# Side-chain recognition between a minibinder and the ribonuclease P protein

The target is the protein component of bacterial ribonuclease P, the enzyme that trims the 5′ ends of transfer RNA precursors.

Target sequence: MAKLWKRIPGSVYKRVFDNSKAYHGTFIVVFVSPALTHVVGFTASRKVGESVERNYARRLMKEAFRSVSPSLMPDFAYVLVARKPIVASSVEDVRHELARLTAQYRQQ

Starting minibinder, 94 residues: MKKIKLTPAAKKLMKEFEKIYKKNFRDLMKVFYKHANYTNGDLPPNSETGHKALDLLQDGFILLDPIEANEVTEQDIKEIKELIKKTRKFLKEQ

Here is the predicted structure of the unmutated complex.
């Protein structure tokens, strides 16, 4: 299921993004949408920085997500997009924000 | 630049931005997704089109900050108009 994100068929990504909500903070943006299984993706734009900064940003988001994910709902897809301020942040900063942002979305 | 008092025109533009941004936001993510690879949780863009889609998303997120803080300036209004136009043009080309 996690591998569906690579070369995603139109019908699959349409379902994910047509019904998604975005929650933005200082360091990250979180896209949350209903899904059949746990699905997560991490990305950083060129506006975050060069490869070193973008790799660091993705690593921070992965570490933060790992610590928060046990408390997340199982039937949702999450896409985390790094914002530029993340490069001057810590795992703890991103973890705290991720927890706050994911608490904002509604369940059915 | 100083916070402005929100005229009726500025309030209308901010509501329009929110509505258009929600739609453009999803459309930009759709474009990004077609132009990204999935590798062990990473979704790196795989083309210039994917990079531009993600850049436009970032520009939109930056403009949401003053709107949510109720600290909108005249420069913010100008940038909102420009971003809407730039994003629509980009999506039309896709």
């Amino acid at each position: 299921m996690a591998k569906l994100w690579k070369r995603i068929p139109g019908s699959v990504y349409k379902r994910v993004f047509d019904n998604s909500k975005a929650y933005h903070g200082t360091f990250i943006v979180v896209f949350v949408s209903p899904a059949l299984t746990h699905v997560v993706g991490f990305t950083a734009s060129r506006k975050v920085g060069e490869s070193v900064e973008r790799n660091y940003a993705r690593r921070l988001m992965k570490e933060a997500f790992r610590s928060v994910s046990p408390s997340l709902m199982p039937d949702f897809a999450y896409v985390l997009v790094a914002r530029k301020p993340i490069v001057a942040s810590s795992v703890e900063d991103v973890r705290h924000e991720l927890a706050r942002l994911t608490a904002q979305y509604r369940q059915q | 630049m100083k916070k402005i008092k929100l005229t009726p025109a500025a309030k209308k533009l901010m509501k329009e931005f929110e509505k258009i941004y929600k739609k453009n936001f999803r459309d930009l993510m759709k474009v990004f997704y077609k132009h990204a690879n999935y590798t062990n949780g990473d979704l790196p863009p795989n083309s210039e089109t994917g990079h531009k889609a993600l850049d436009l998303l970032q520009d939109g997120f930056i403009l949401l900050d003053p709107i949510e803080a109720n600290e909108v300036t005249e420069q913010d209004i100008k940038e909102i108009k420009e971003l809407i136009k730039k994003t629509r043009k980009f999506l039309k080309e896709q």

The site spans the target's β-sheet, including Phe31, Phe42, Thr43 and Val79. Around it lie an N-terminal loop, a helix bearing Tyr13, Phe17 and Asp18, and the basic residues Arg46, Lys47, Arg58 and Lys62.

All structures and outcomes here come from prediction rather than measurement. Each variant changes the binder and is compared with the template, the best design up to that point.

## 1. p.Leu43Ala

The binder bearing p.Leu43Ala is predicted to engage the target less tightly than the template does. Leu43, in the binder's second strand, rests against target Gly41 and Val79, while its backbone hydrogen-bonds to Phe42 and Thr43. The variant yields no reliable bound structure. Alanine can form the same backbone bonds, so lost side-chain bulk is the likely cause. Leucine stays.

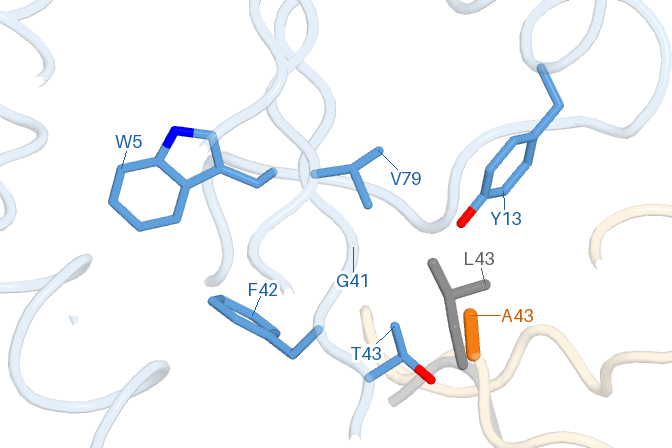
The p.Leu43Ala change near target Gly41, Phe42, Thr43 and Val79, with the old side chain gray, the new one orange and target residues blue. Only one of the repeated predictions is pictured each time, with dashes for its possible hydrogen bonds; the description keeps to bonds found in a majority of the models.

## 2. p.Tyr38Ala

For p.Tyr38Ala, the computed verdict on binding is strongly unfavorable. Tyr38, in the binder's first strand, lies against target Trp5 and Lys6. With alanine the binder cannot be placed with confidence, suggesting that the ring anchors it to this loop. Tyrosine is retained.

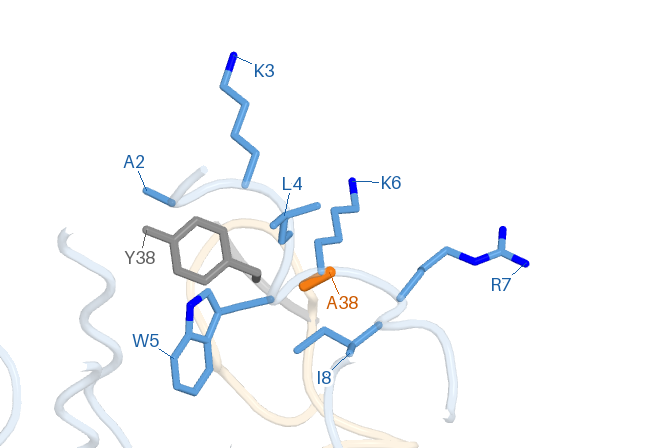
The p.Tyr38Ala variant laid onto the template's pose, beside target Trp5, Lys6, Arg7 and Ile8.

## 3. p.Leu54Ile and p.Asp59Ala

Together, p.Leu54Ile and p.Asp59Ala produce much looser predicted binding. In the template's second helix, Leu54 touches target Thr43 and Ser45, and Asp59 forms a salt bridge with target Lys47. The variant's placement is uncertain. Altered branching, the missing charge or both could be responsible, and neither change is kept.

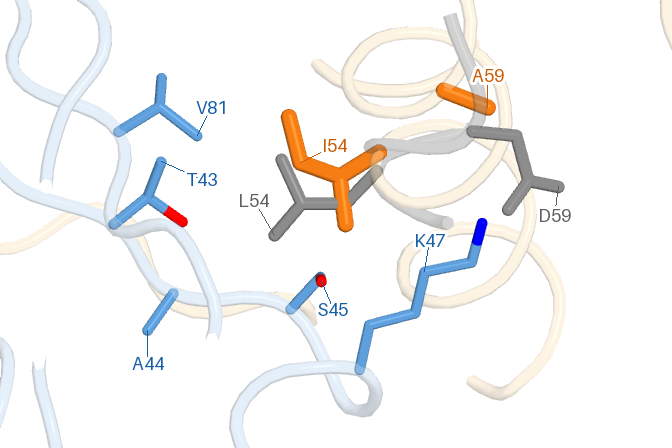
The p.Leu54Ile and p.Asp59Ala changes near target Thr43, Ser45 and Lys47.

## 4. p.Gly41Leu

With p.Gly41Leu, the design is expected to be a far better binder than the template. This binder loop position keeps its backbone hydrogen bond with target Phe42 and adds packing against Trp5, Val40 and Phe42. Leucine plausibly covers nonpolar surface that glycine leaves open, although contacts also shift elsewhere, with binder Met29 reaching target Val79. This variant becomes the template.

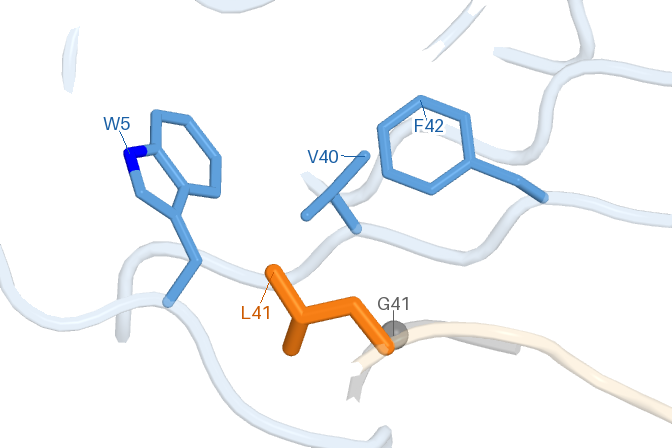
The p.Gly41Leu change with target Trp5, Val40 and Phe42.

## 5. p.Gln58Met

The p.Gln58Met variant is modelled to associate about as readily as the template. In the binder's second helix, Gln58 hydrogen-bonds to target Ser45 and the backbone of Ala82. Methionine exchanges these bonds for packing against target Val81 and Arg83, apparently an even trade. Glutamine remains.

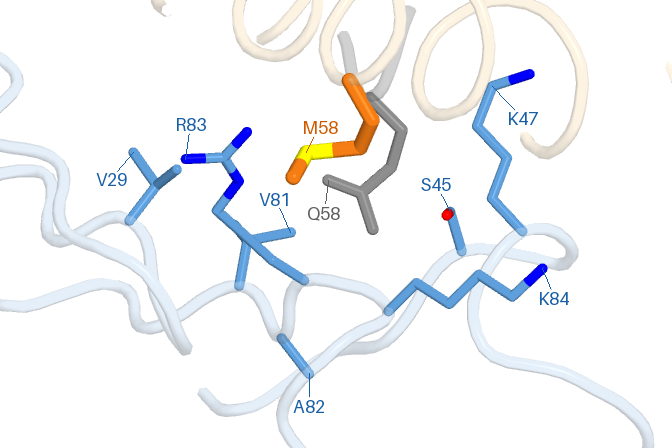
The p.Gln58Met change among target Ser45, Lys47, Val81, Ala82 and Arg83.

## 6. p.Leu43Gln

Predicted binding strength for p.Leu43Gln is far lower than for the template, and no dependable complex emerges. Glutamine approaches leucine in size but would bring a polar amide against target Gly41 and Val79. Taken with the alanine result, this suggests a need for both bulk and nonpolar character. Leucine stays.

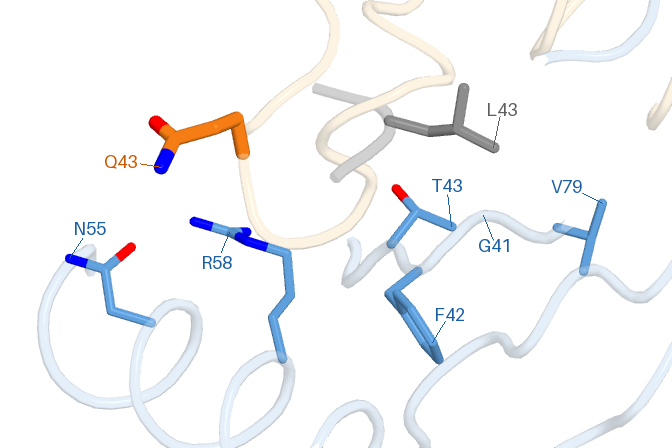
The p.Leu43Gln variant laid onto the template's pose, near target Gly41, Phe42, Thr43 and Val79.

## 7. p.Lys22Met and p.Asn40Asp

The binder bearing p.Lys22Met and p.Asn40Asp is predicted to engage the target more tightly than the template does. In its first helix, Met22 grazes target Ala22, where lysine had no lasting partner. In its loop, Asn40 only brushed target Lys62, whereas Asp40 makes a backbone hydrogen bond to target Arg7. The two contributions cannot be separated here, and both changes enter the template.

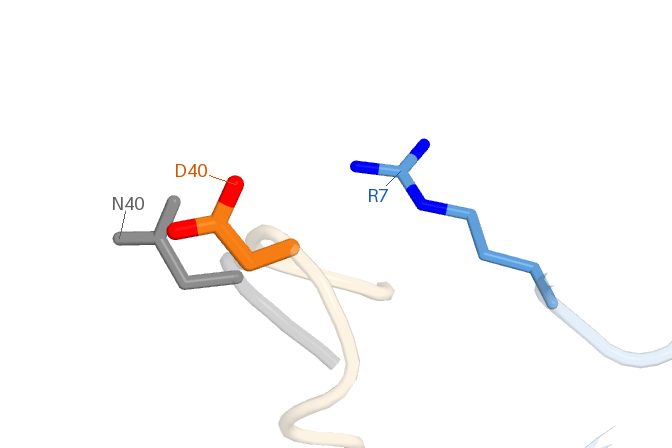
The p.Asn40Asp change beside target Arg7.

## 8. p.Tyr38Asp

For p.Tyr38Asp, the predicted effect on binding is strongly unfavorable. Binder Tyr38 now lies against target Arg7, Ile8 and Gly41 and hydrogen-bonds to the backbones of Ile8 and Val40. Aspartate leaves the binding mode unresolved. A short carboxylate seems no substitute for the ring, even near an arginine, and the template stands.

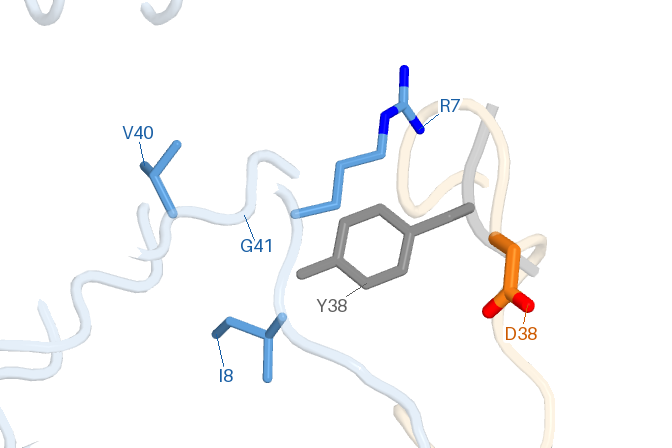
The p.Tyr38Asp change with target Arg7, Ile8, Val40 and Gly41.

## 9. p.Phe25Ser and p.Asp40Lys

Combining p.Phe25Ser and p.Asp40Lys produces looser modelled binding. Phe25, in the binder's first helix, covers target Lys21, Ala22 and Phe31, of which serine reaches only Phe31. Binder Lys40 loses the bond to target Arg7 and brings positive charge near a basic loop. Either change could account for the decline, and neither is kept.

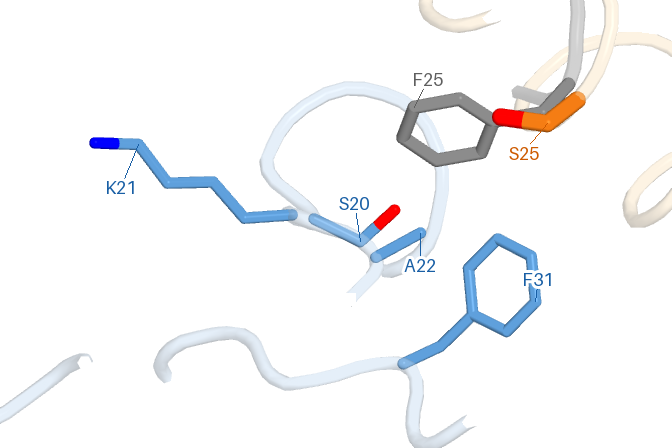
The p.Phe25Ser change near target Lys21, Ala22 and Phe31.

## 10. p.Asp55Leu

With p.Asp55Leu, the design is expected to be a far poorer binder. Asp55, in the binder's second helix, forms a salt bridge with target Arg46 and touches Lys47. The variant has no trustworthy bound arrangement, probably because leucine cannot complement this positive patch. Aspartate is retained.

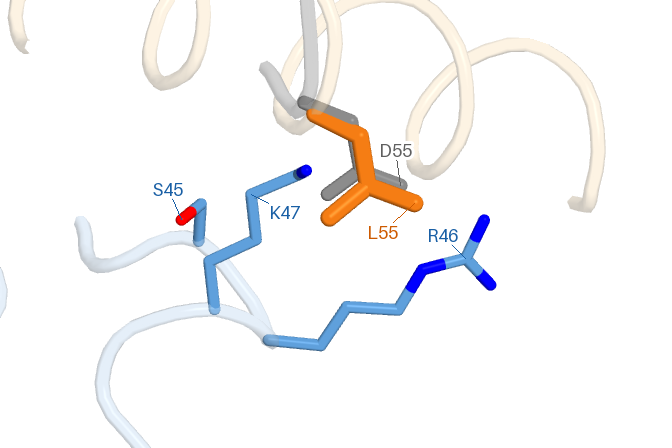
The p.Asp55Leu variant laid onto the template's pose, beside target Ser45, Arg46 and Lys47.

## 11. p.Lys30Tyr

The p.Lys30Tyr variant is predicted to associate much less readily than the template. From the binder's first helix, Lys30 runs along target Tyr13, Lys14 and Phe17 and forms a salt bridge with Asp18. Tyrosine keeps only the Tyr13 and Lys14 contacts, and the binder shifts on the target. A flexible chain with a positive tip appears to fit better, and lysine stays.

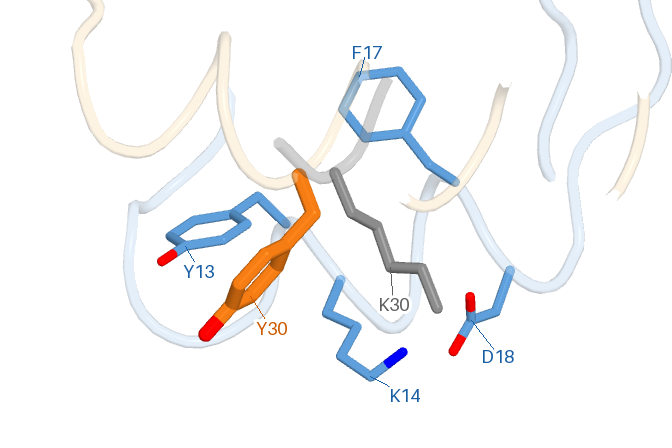
The p.Lys30Tyr change with target Tyr13, Lys14, Phe17 and Asp18.

## 12. p.Pro44Ile

Computed binding strength for p.Pro44Ile is higher than for the template. Proline, in the binder's second strand, scarcely reaches target Thr43, whereas isoleucine leans on target Arg58. Binder Leu57 also gains contact with target Val81. Both the added packing and the strand preference of a β-branched residue may help. The change is carried forward.

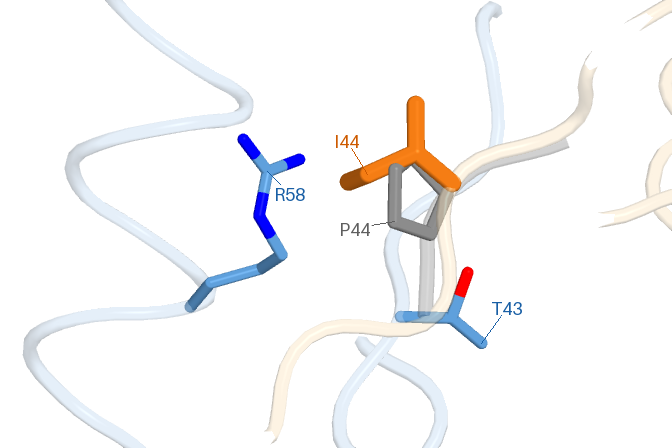
The p.Pro44Ile change near target Thr43 and Arg58.

## 13. p.Tyr33Glu

The binder bearing p.Tyr33Glu is predicted to engage the target far less tightly. Tyr33, in its first helix, nestles among target Ile8, Gly10, Tyr13 and Phe17 and hydrogen-bonds to the backbones of Ile8 and Gly10. Glutamate touches only Tyr13 and Phe17. Losing the loop contacts while placing a charge against aromatic rings is probably costly. Tyrosine remains.

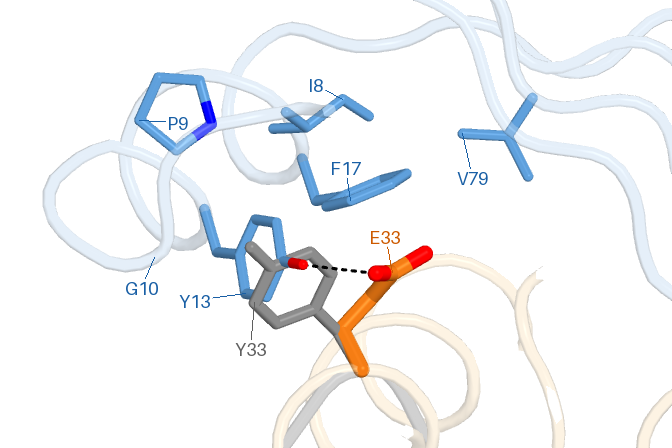
The p.Tyr33Glu change among target Ile8, Gly10, Tyr13 and Phe17.

## 14. p.Leu41Ile

For p.Leu41Ile, the computed verdict on binding is neutral. Isoleucine in the binder's loop preserves the packing against target Val40 and Phe42 and the backbone bond, while exchanging target Lys6 and Arg7 for Lys62. The exact branching seems unimportant, and the template keeps leucine.

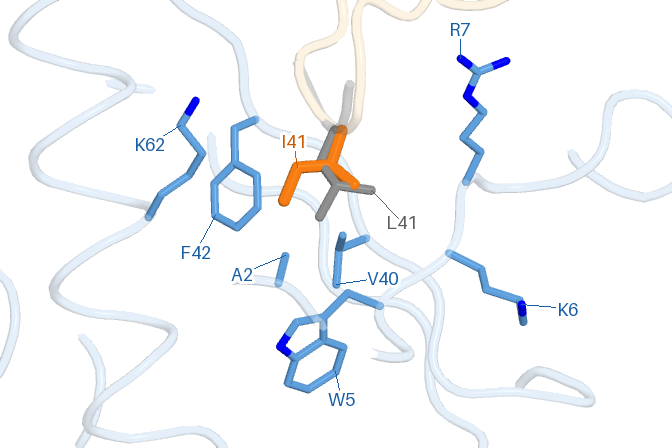
The p.Leu41Ile change with target Lys6, Arg7, Val40, Phe42 and Lys62.

## 15. p.Leu41Gly and p.Gln58Ala

Together, p.Leu41Gly and p.Gln58Ala produce predicted binding roughly equivalent to the template's. Binder Gly41 retains only its backbone bond with target Phe42, and binder Ala58 touches target Lys47 but loses the bonds to Ser45 and Ala82. Binder Tyr38 and Asp40 find new bonds to the target's N-terminal loop, yet the contacts do not clearly explain why leucine, so helpful earlier, is dispensable in this combination. Neither change is adopted.

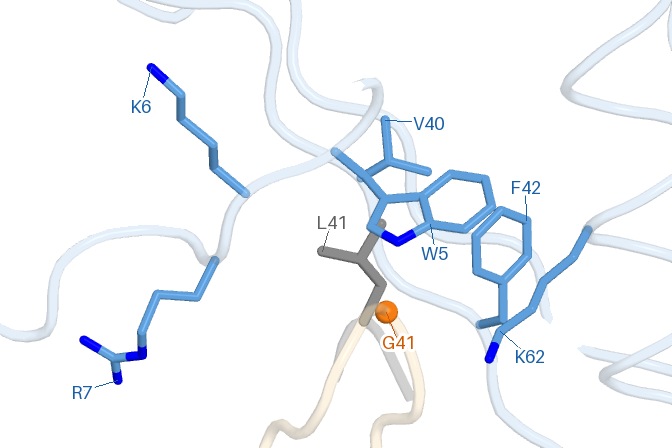
The p.Leu41Gly change near target Lys6, Arg7, Val40 and Phe42.

## 16. p.Tyr38Phe

The p.Tyr38Phe variant is modelled to associate about as readily as the template. Phenylalanine still lies against target Arg7 and Ile8 but lacks the hydrogen bonds to Ile8 and Val40. Set beside alanine and aspartate, this implies that the ring matters more than the hydroxyl. The template keeps tyrosine.

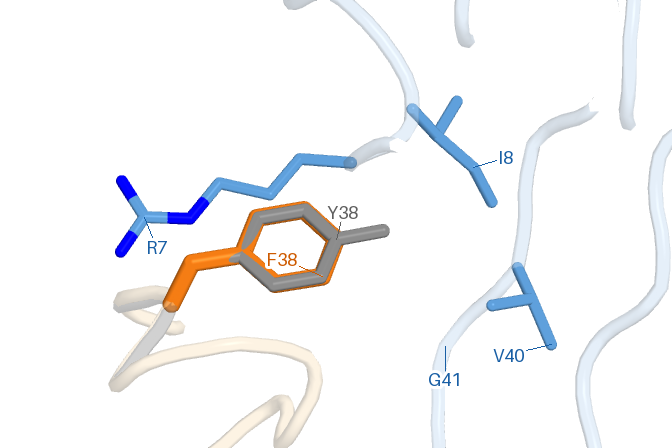
The p.Tyr38Phe change with target Arg7, Ile8, Val40 and Gly41.

## 17. p.Glu68Leu

With p.Glu68Leu, the design is expected to be a better binder than the template. In the binder's second helix, a hydrogen bond to target His24 gives way to packing against that residue. Binder Phe25 also reaches His24, and binder Phe61 meets target Val81. Nonpolar cover may suit the histidine ring better than a polar bond that competes with water. The change joins the template.

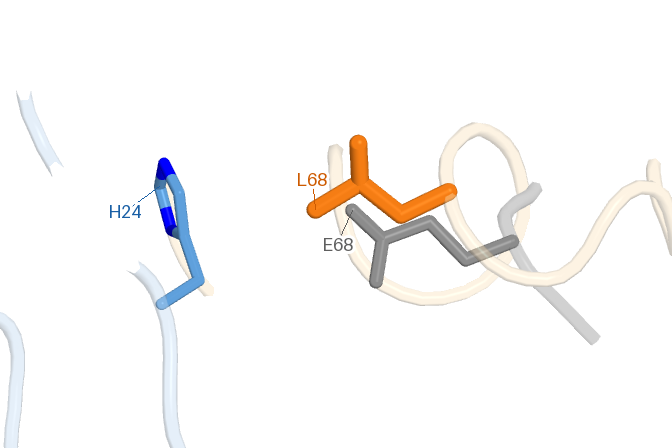
The p.Glu68Leu change beside target His24.

## 18. p.Asp40Gly

Predicted binding strength for p.Asp40Gly seems level with the template's. Glycine in the binder's loop makes the same backbone hydrogen bond to target Arg7, suggesting that the carboxylate adds little. Aspartate stays.

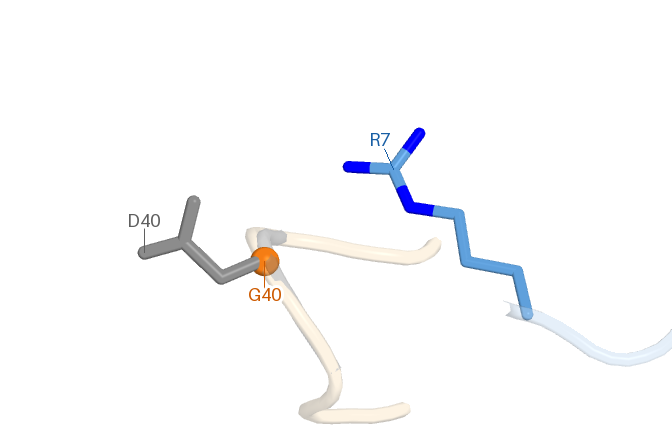
The p.Asp40Gly change beside target Arg7.

## The resulting design and the target's preferences

The best design is variant 17, which carries p.Lys22Met, p.Asn40Asp, p.Gly41Leu, p.Pro44Ile and p.Glu68Leu. It is predicted to bind far better than the starting design, and its interface is modelled with confidence.

Final sequence: MKKIKLTPAAKKLMKEFEKIYMKNFRDLMKVFYKHANYTDLDLIPNSETGHKALDLLQDGFILLDPILANEVTEQDIKEIKELIKKTRKFLKEQ

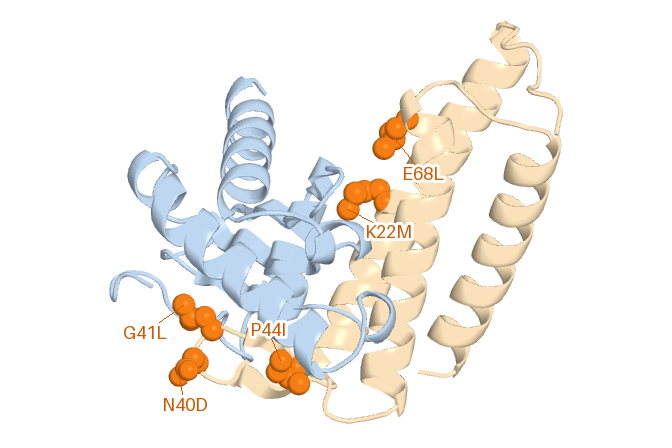
The whole final complex, with the target pale blue, the binder pale orange and side chains that differ from the start as orange spheres.

The predictions favor a binder whose backbone pairs with target Phe42, supported by nonpolar side chains: leucine at 43, isoleucine at 44, and leucine or isoleucine at 41, although the benefit at 41 depends on context. They also favor tyrosine at binder position 33 and an aromatic ring at 38 against the target's N-terminal loop, and leucine at 68 against target His24.

Charge appears most useful where it meets a partner, as binder Lys30 meets target Asp18 and binder Asp55 meets target Arg46. Binder Phe25, Leu54 and Asp59 are prudent to keep, though the evidence comes only from paired changes. Position 40 tolerates glycine, and 58 tolerates methionine. The predictions disfavor a small or polar residue at 43, loss of the ring at 33 or 38, and bulky neutral replacements for the salt-bridging residues at 30 and 55.